The site on the bacterial transcription elongation factor GreA posed a problem of mixed chemistry: glutamates and arginines lay among exposed leucines, prolines and phenylalanines, so a binder had to cover greasy patches while accommodating the charges beside them. All structures and binding effects described here were computed, and none were measured.

The target sequence was: MSTEYLTKQGFKKLQDELDMLRNVRRKEIAERLREAAENSLGEFVEDPEFEAAKNEQSFVEGRIKELEILLANATLIEEHKGRRKSDVVEIGSKVTIQQGRRKPEEYMIVGAAEANPREGKISHESPLGSALLGKKEGDKADIDAPSGAFSVKITKVI

The starting design, a 65-residue minibinder with two helices, was: GPPTPRQRRLLRRYLARFQAEYRESKEDYGLAKWLSANKPQEARLKKKTEDLAQYIRMARAALAQ

This is the structural model for those sequences.
């Protein structure tokens, strides 16, 4: 098992997620199961809502287990603060990329445990993140993603 | 036998929720594959997306009766 490196803020965010899953989501899923049983369709059709609630429970419990292990094994690291002295992409960098004429997109390069694509935090180990590491403002990066290869231009590095 | 009017209303409500959840899960899976490199979560998202597709099929089959 690899050591997970987290900023103090990243650790807190993951701990907050774990607390929300344990204290809020579990109760919501229990209510969903109870309501599905109360509204049962099982006498004459398979009950997709009850199955969906059971599978959501499994999904949440899997994430809880993952977070418990990750937080138990995490090593705290310093946050990257202030102005950078280099325009080379590294972990902690904020990078703006542009694919052709599409709208520019901004990402922060983080460790795998802090990755949150919807918040613009991408893993340094991901296809996109790894292709950006070591590049400079103005460079092109070729991404070999599962969906196919494409290129982006790095327009800004902070 | 075929579902009652109450059961049809429930099935339509569930179907709408499954479809919304499916779209979200499919997007999350797509993002995770190339942006997050978290293989255990990718597997959970893939399974969730596949299961939701099955629940959509089940609800539609029940409504078609």
């Amino acid at each position: 098992m690899s050591t997970e490196y987290l900023t103090k803020q990243g650790f807190k965010k993951l701990q907050d997620e774990l607390d929300m899953l344990r204290n809020v989501r579990r109760k919501e899923i229990a209510e969903r199961l109870r309501e599905a049983a109360e509204n049962s369709l099982g006498e004459f059709v398979e009950d997709p809502e009850f199955e969906a609630a059971k599978n959501e429970q499994s999904f949440v419990e899997g994430r809880i287990k993952e977070l418990e292990i990750l937080l138990a094994n995490a090593t705290l690291i310093e946050e990257h603060k202030g102005r950078r002295k280099s325009d080379v992409v590294e972990i902690g960098s904020k990078v703006t990329i542009q694919q052709g004429r599409r709208k520019p997109e901004e990402y922060m390069i983080v460790g795998a445990a802090e990755a949150n694509p919807r918040e613009g935090k991408i893993s340094h180990e991901s296809p996109l993140g790894s292709a950006l590491l070591g590049k400079k403002e103005g460079d092109k990066a070729d991404i070999d993603a599962p969906s196919g290869a494409f290129s982006v231009k790095i327009t800004k590095v902070i | 036998g075929p579902p009652t009017p109450r059961q049809r209303r429930l099935l339509r409500r569930y179907l709408a929720r499954f479809q919304a959840e499916y779209r979200e899960s499919k997007e999350d899976y797509g993002l995770a594959k190339w942006l997050s490199a978290n293989k255990p979560q990718e597997a959970r998202l893939k399974k969730k997306t596949e299961d939701l597709a099955q629940y959509i099929r089940m609800a539609r089959a029940a409504l078609a009766q």

Each design was built on the incumbent, the best sequence up to that point, and compared with it.

With F to W at position 18, predicted affinity fell. The phenylalanine had rested against target P48, E49 and A52. Tryptophan added a hydrogen bond to E49 but left A52, suggesting that the smaller ring fitted this patch better.

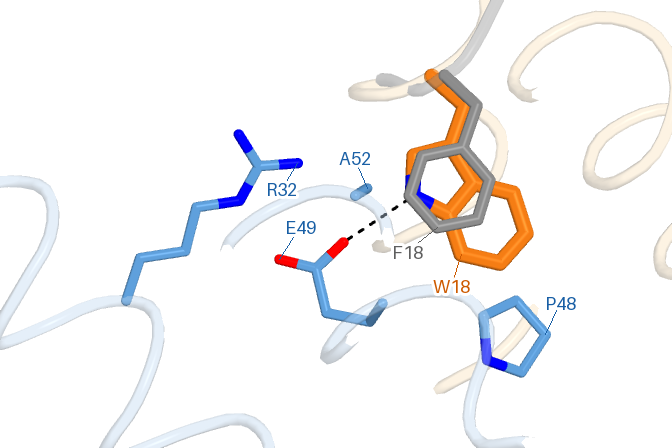
F to W at position 18 near target R32, P48, E49 and A52, with the old side chain gray, the new one orange and target residues blue. These views use one predicted model apiece and draw its polar contacts as dashes; the description keeps to bonds found in a majority of the models.

Combining D to F at position 51 with M to Q at position 58 gave weaker predicted binding. The new ring lay against target N55, which aspartate had only grazed, while glutamine gave up most of methionine's contact with target E46 and P48. Either swap could have been responsible.

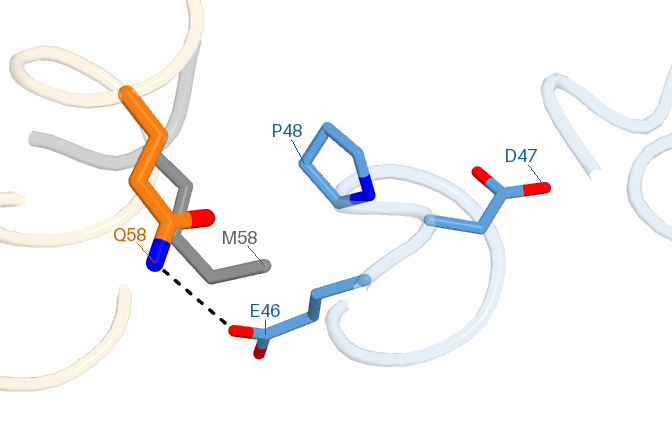
M to Q at position 58, with target E46, D47 and P48.

L to W at position 11, together with D to S at position 51, left predicted affinity about level. Tryptophan traded target L41 for P48, one nonpolar partner for another, and serine stayed as marginal to target N55 as aspartate had been. The start remained the incumbent.

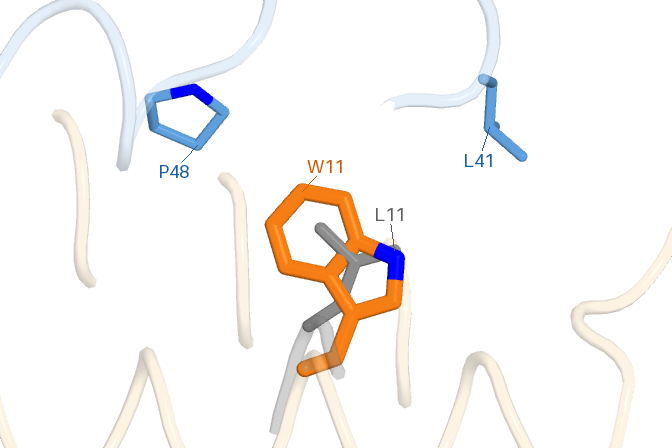
L to W at position 11, with target L41 and P48.

The pairing of K to L at position 33 and Y to L at position 55 was favored by the calculation and became the incumbent. Binder residue 33 stayed at the fringe of target P127 and P146. At 55, tyrosine's hydrogen bonds to target N55 and the E51 backbone disappeared, and leucine nestled against target P48, E51 and A52. Binder L11 also reached P48. Better nonpolar coverage of that proline may have outweighed the lost bonds, though neither swap was tested alone.

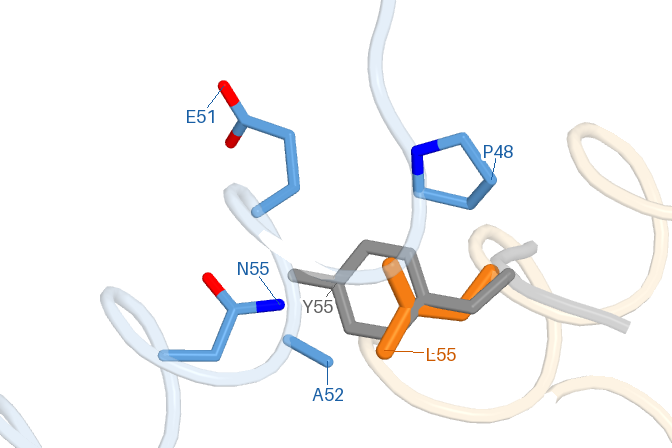
Y to L at position 55, with target P48, E51, A52 and N55.

Q to N at position 7 and E to Q at position 27 made no clear difference to predicted binding. Asparagine kept the contact with target L41 and added a hydrogen bond to its backbone, while the salt bridge to target R118 became a neutral hydrogen bond. The incumbent was retained.

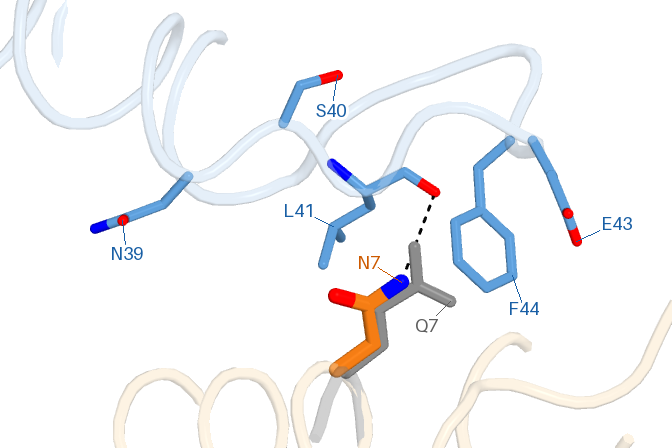
Q to N at position 7, with target N39, L41, E43 and F44.

After L to I at position 10 and F to R at position 18, predicted affinity fell sharply. Isoleucine shifted from target N39 to L41. Arginine abandoned target P48 and A52 and paired with E49, close to the like charge of target R32, while binder R17 lost its own bridge to E49. Putting a charge on a nonpolar patch was a plausible cost, though the accompanying swap could have contributed.

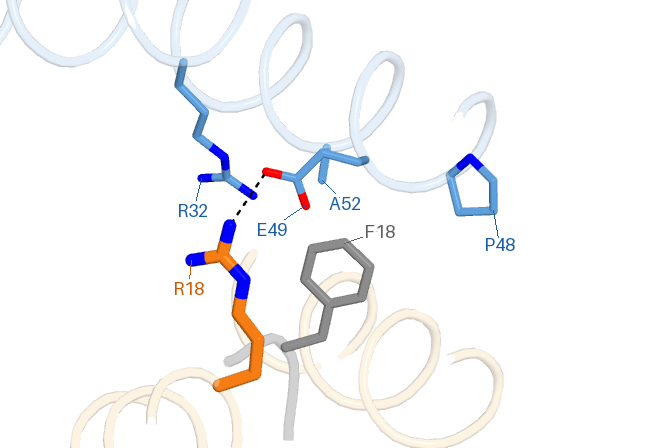
F to R at position 18, with target R32, P48, E49 and A52.

Swapping E to Y at position 27 had little effect on predicted affinity and was not kept. Tyrosine leaned on target R118 in place of the salt bridge, and binder E24 took up a bridge to that arginine, perhaps compensating.

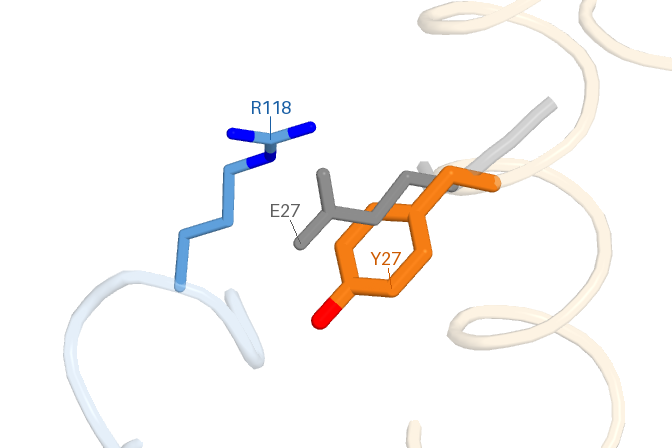
E to Y at position 27, with target R118.

For L to F at position 35, the calculation showed no real preference. Phenylalanine kept leucine's contacts with target P117, I122 and L128 and its backbone hydrogen bonds to target S123 and S126. It also reached target Y107, but the extra contact brought no evident gain, and leucine stayed.

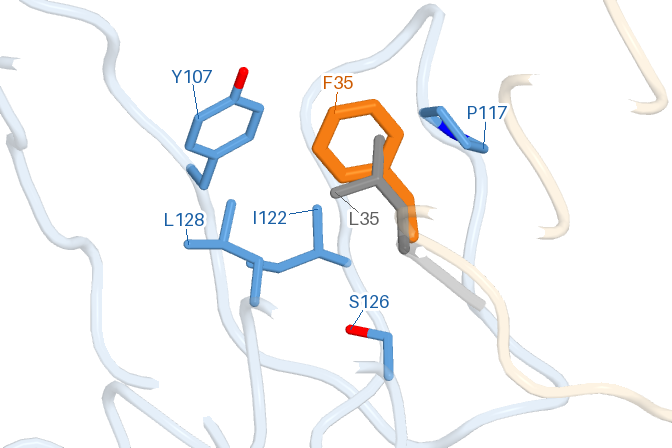
L to F at position 35, with target Y107, P117, I122, S126 and L128.

L to V at position 33 left predicted binding essentially unchanged and was set aside. Both side chains merely skimmed target P127 and P146, as expected for a position at the rim.

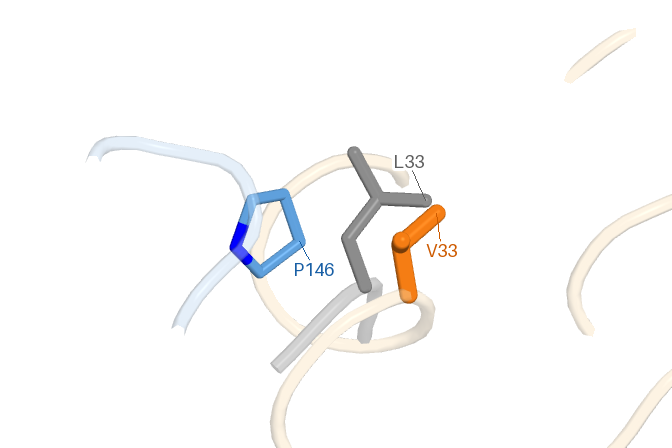
L to V at position 33, with target P146.

L to I at position 35 with R to K at position 44 was expected to reduce affinity. Isoleucine held the backbone bonds and target I122 but lost P117 and L128. Lysine preserved the salt bridge to target E66, yet no longer lay against F59 or R63, and binder K48 also left F59. Both regions lost packing, so the cost could not be assigned to one.

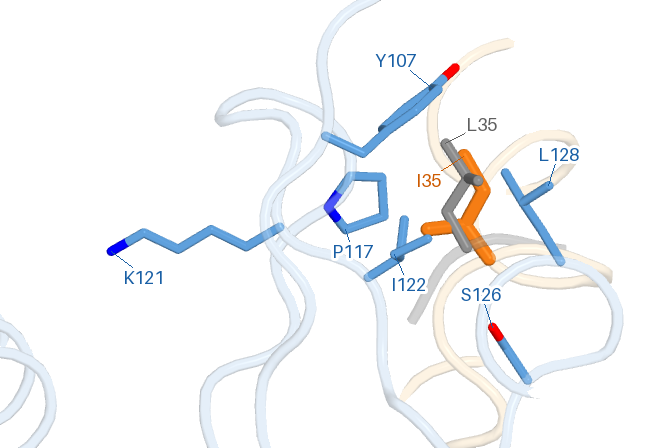
L to I at position 35, with target Y107, P117, I122, S126 and L128.

The design carrying K to W at position 48 and L to F at position 55 was disfavored by the calculation. Tryptophan added target E56 to lysine's contact with F59. Phenylalanine touched target E51, A52 and N55 but missed P48, as tyrosine had. This fitted a preference for leucine at 55, without clearing the tryptophan of blame.

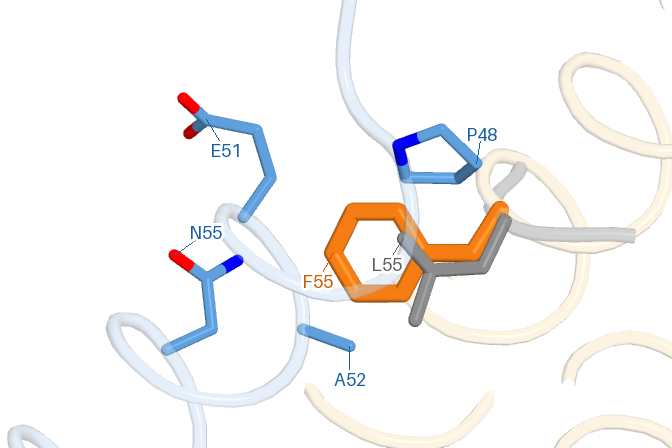
L to F at position 55, with target P48, E51, A52 and N55.

Predicted binding was weaker with L to I at position 10 and L to I at position 35. Binder residue 10 again moved from target N39 to L41. Residue 35 kept only target P117 and lost its backbone bonds to S123 and S126. Isoleucine's branch near the backbone may have suited this spot poorly, although each of these swaps appeared only in combinations.

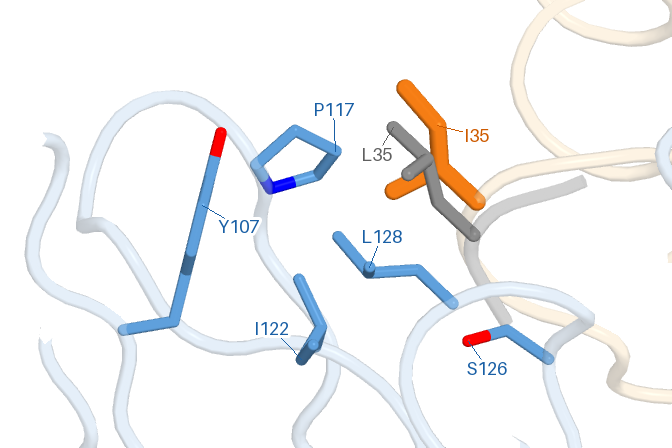
L to I at position 35, with target Y107, P117, I122, S126 and L128.

With L to G at position 35, predicted affinity rose, and this design became the incumbent. Glycine surrendered the packing on target P117, I122 and L128 and the bond to S126, retaining the backbone hydrogen bond with S123. Elsewhere, binder Y14 regained target L41, binder E21 regained its bridge to target R32, and binder L31 met target R118. The local contacts did not explain the gain. One inference consistent with leucine, phenylalanine and isoleucine was that backbone fit mattered more here than buried bulk, and that glycine let the binder settle better.

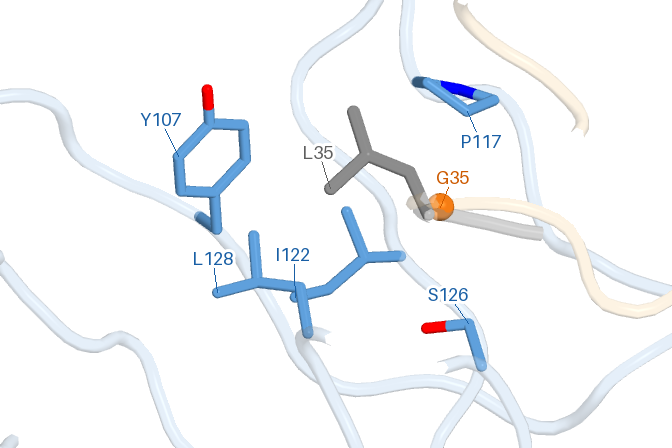
L to G at position 35, with target Y107, P117, I122, S126 and L128.

R to Y at position 17 plus L to A at position 45 made predicted binding much weaker. Neither new residue held a lasting contact, so the salt bridge to target E49 and leucine's packing on target F59 vanished together. Binder W34 also lost its backbone bonds to target S126 and L128, suggesting a disturbance well beyond the swapped positions.

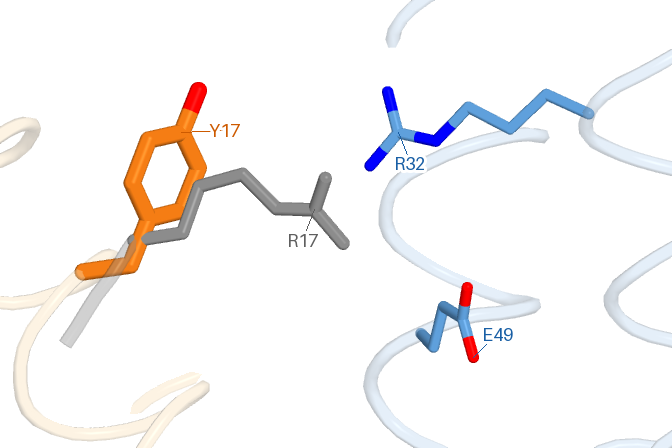
R to Y at position 17, with target R32 and E49.

On swapping M to R at position 58, predicted affinity held roughly steady. Arginine replaced packing on target E46 and P48 with salt bridges to target E46 and E51. Exposed ion pairs often barely repay the cost of shedding water, which may explain the even trade. Methionine was kept.

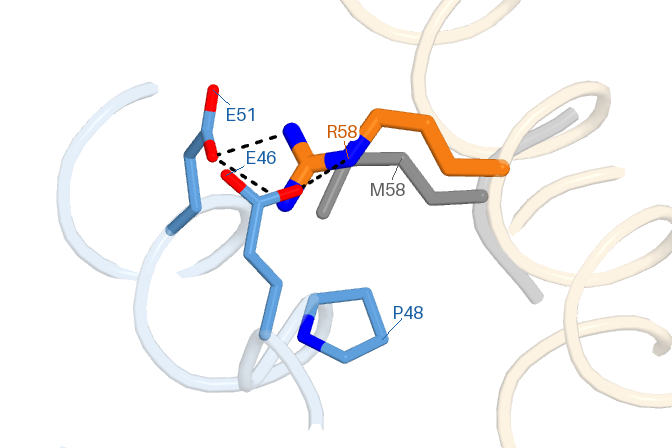
M to R at position 58, with target E46, P48 and E51.

The calculation disfavored R to D at position 17 combined with D to L at position 51. Leucine extended the contact with target N55 to F59, but aspartate found no stable partner. Reversing the charge might have suited target R32, yet it forfeited the bridge to E49, and binder E21 lost R32 as well. As with tyrosine at 17, the E49 pairing seemed to matter, though again a second swap was present.

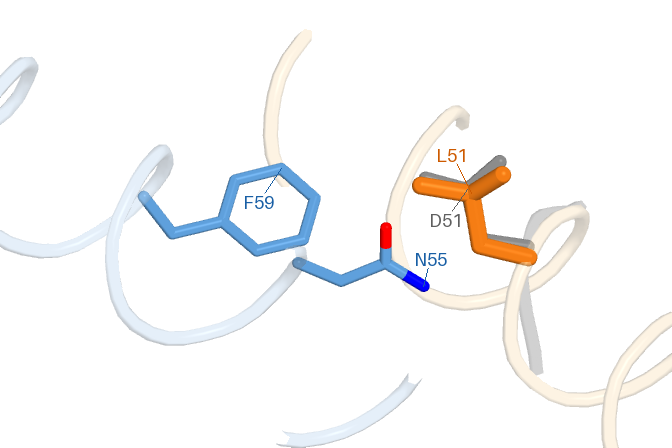
D to L at position 51, with target N55 and F59.

E to Y at position 21 alongside M to D at position 58 produced no appreciable change in predicted affinity. Tyrosine lay against target R32 instead of forming a salt bridge, and aspartate let go of target E46 and P48. Unless opposing effects cancelled, neither original side chain was essential. The incumbent stood.

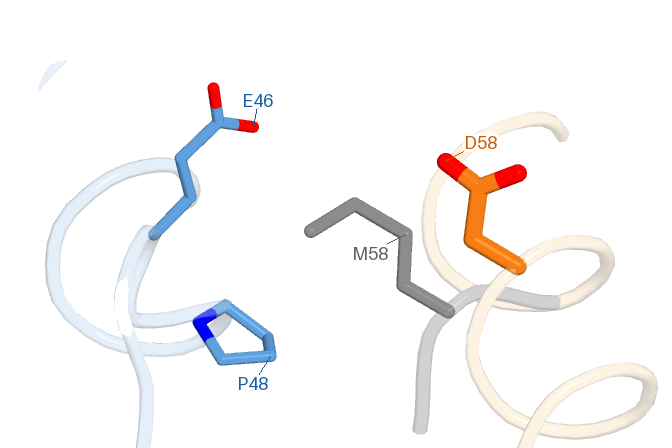
M to D at position 58, with target E46 and P48.

The best design overall carried K to L at position 33, L to G at position 35 and Y to L at position 55. Its predicted binding was far stronger than that of the start, and its interface was modelled with confidence.

Its sequence was: GPPTPRQRRLLRRYLARFQAEYRESKEDYGLALWGSANKPQEARLKKKTEDLAQLIRMARAALAQ

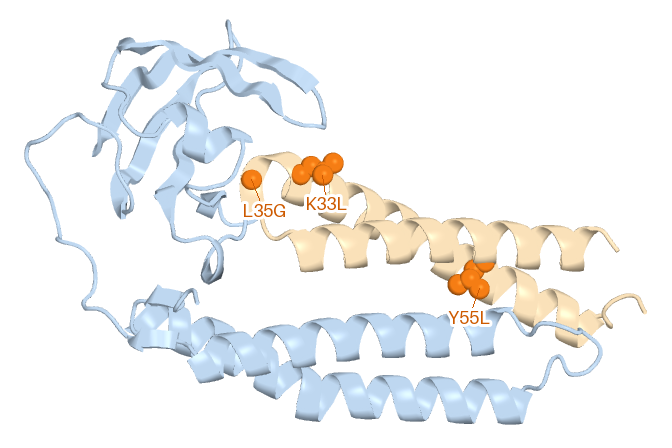
The final complex, with the target pale blue, the binder pale orange and side chains that differ from the start as orange spheres.

Taken together, the predictions favored moderately sized nonpolar side chains over target P48 and A52: phenylalanine at binder position 18 and, on evidence from paired swaps, leucine at 55. They favored glycine at 35, hydrogen bonded through its backbone to target S123, beside binder W34 on target Y107 and L128. The better designs also kept binder R17 paired with target E49, binder R44 paired with target E66, and binder L45 against target F59, although these were never tested singly. Binder positions 27, 33 and 58 tolerated substitution. The choices to avoid, by these calculations, were tryptophan at 18 and, less certainly because they came in pairs, arginine at 18, isoleucine at 10 or 35, an aromatic ring at 55, and loss of the positive charge at 17.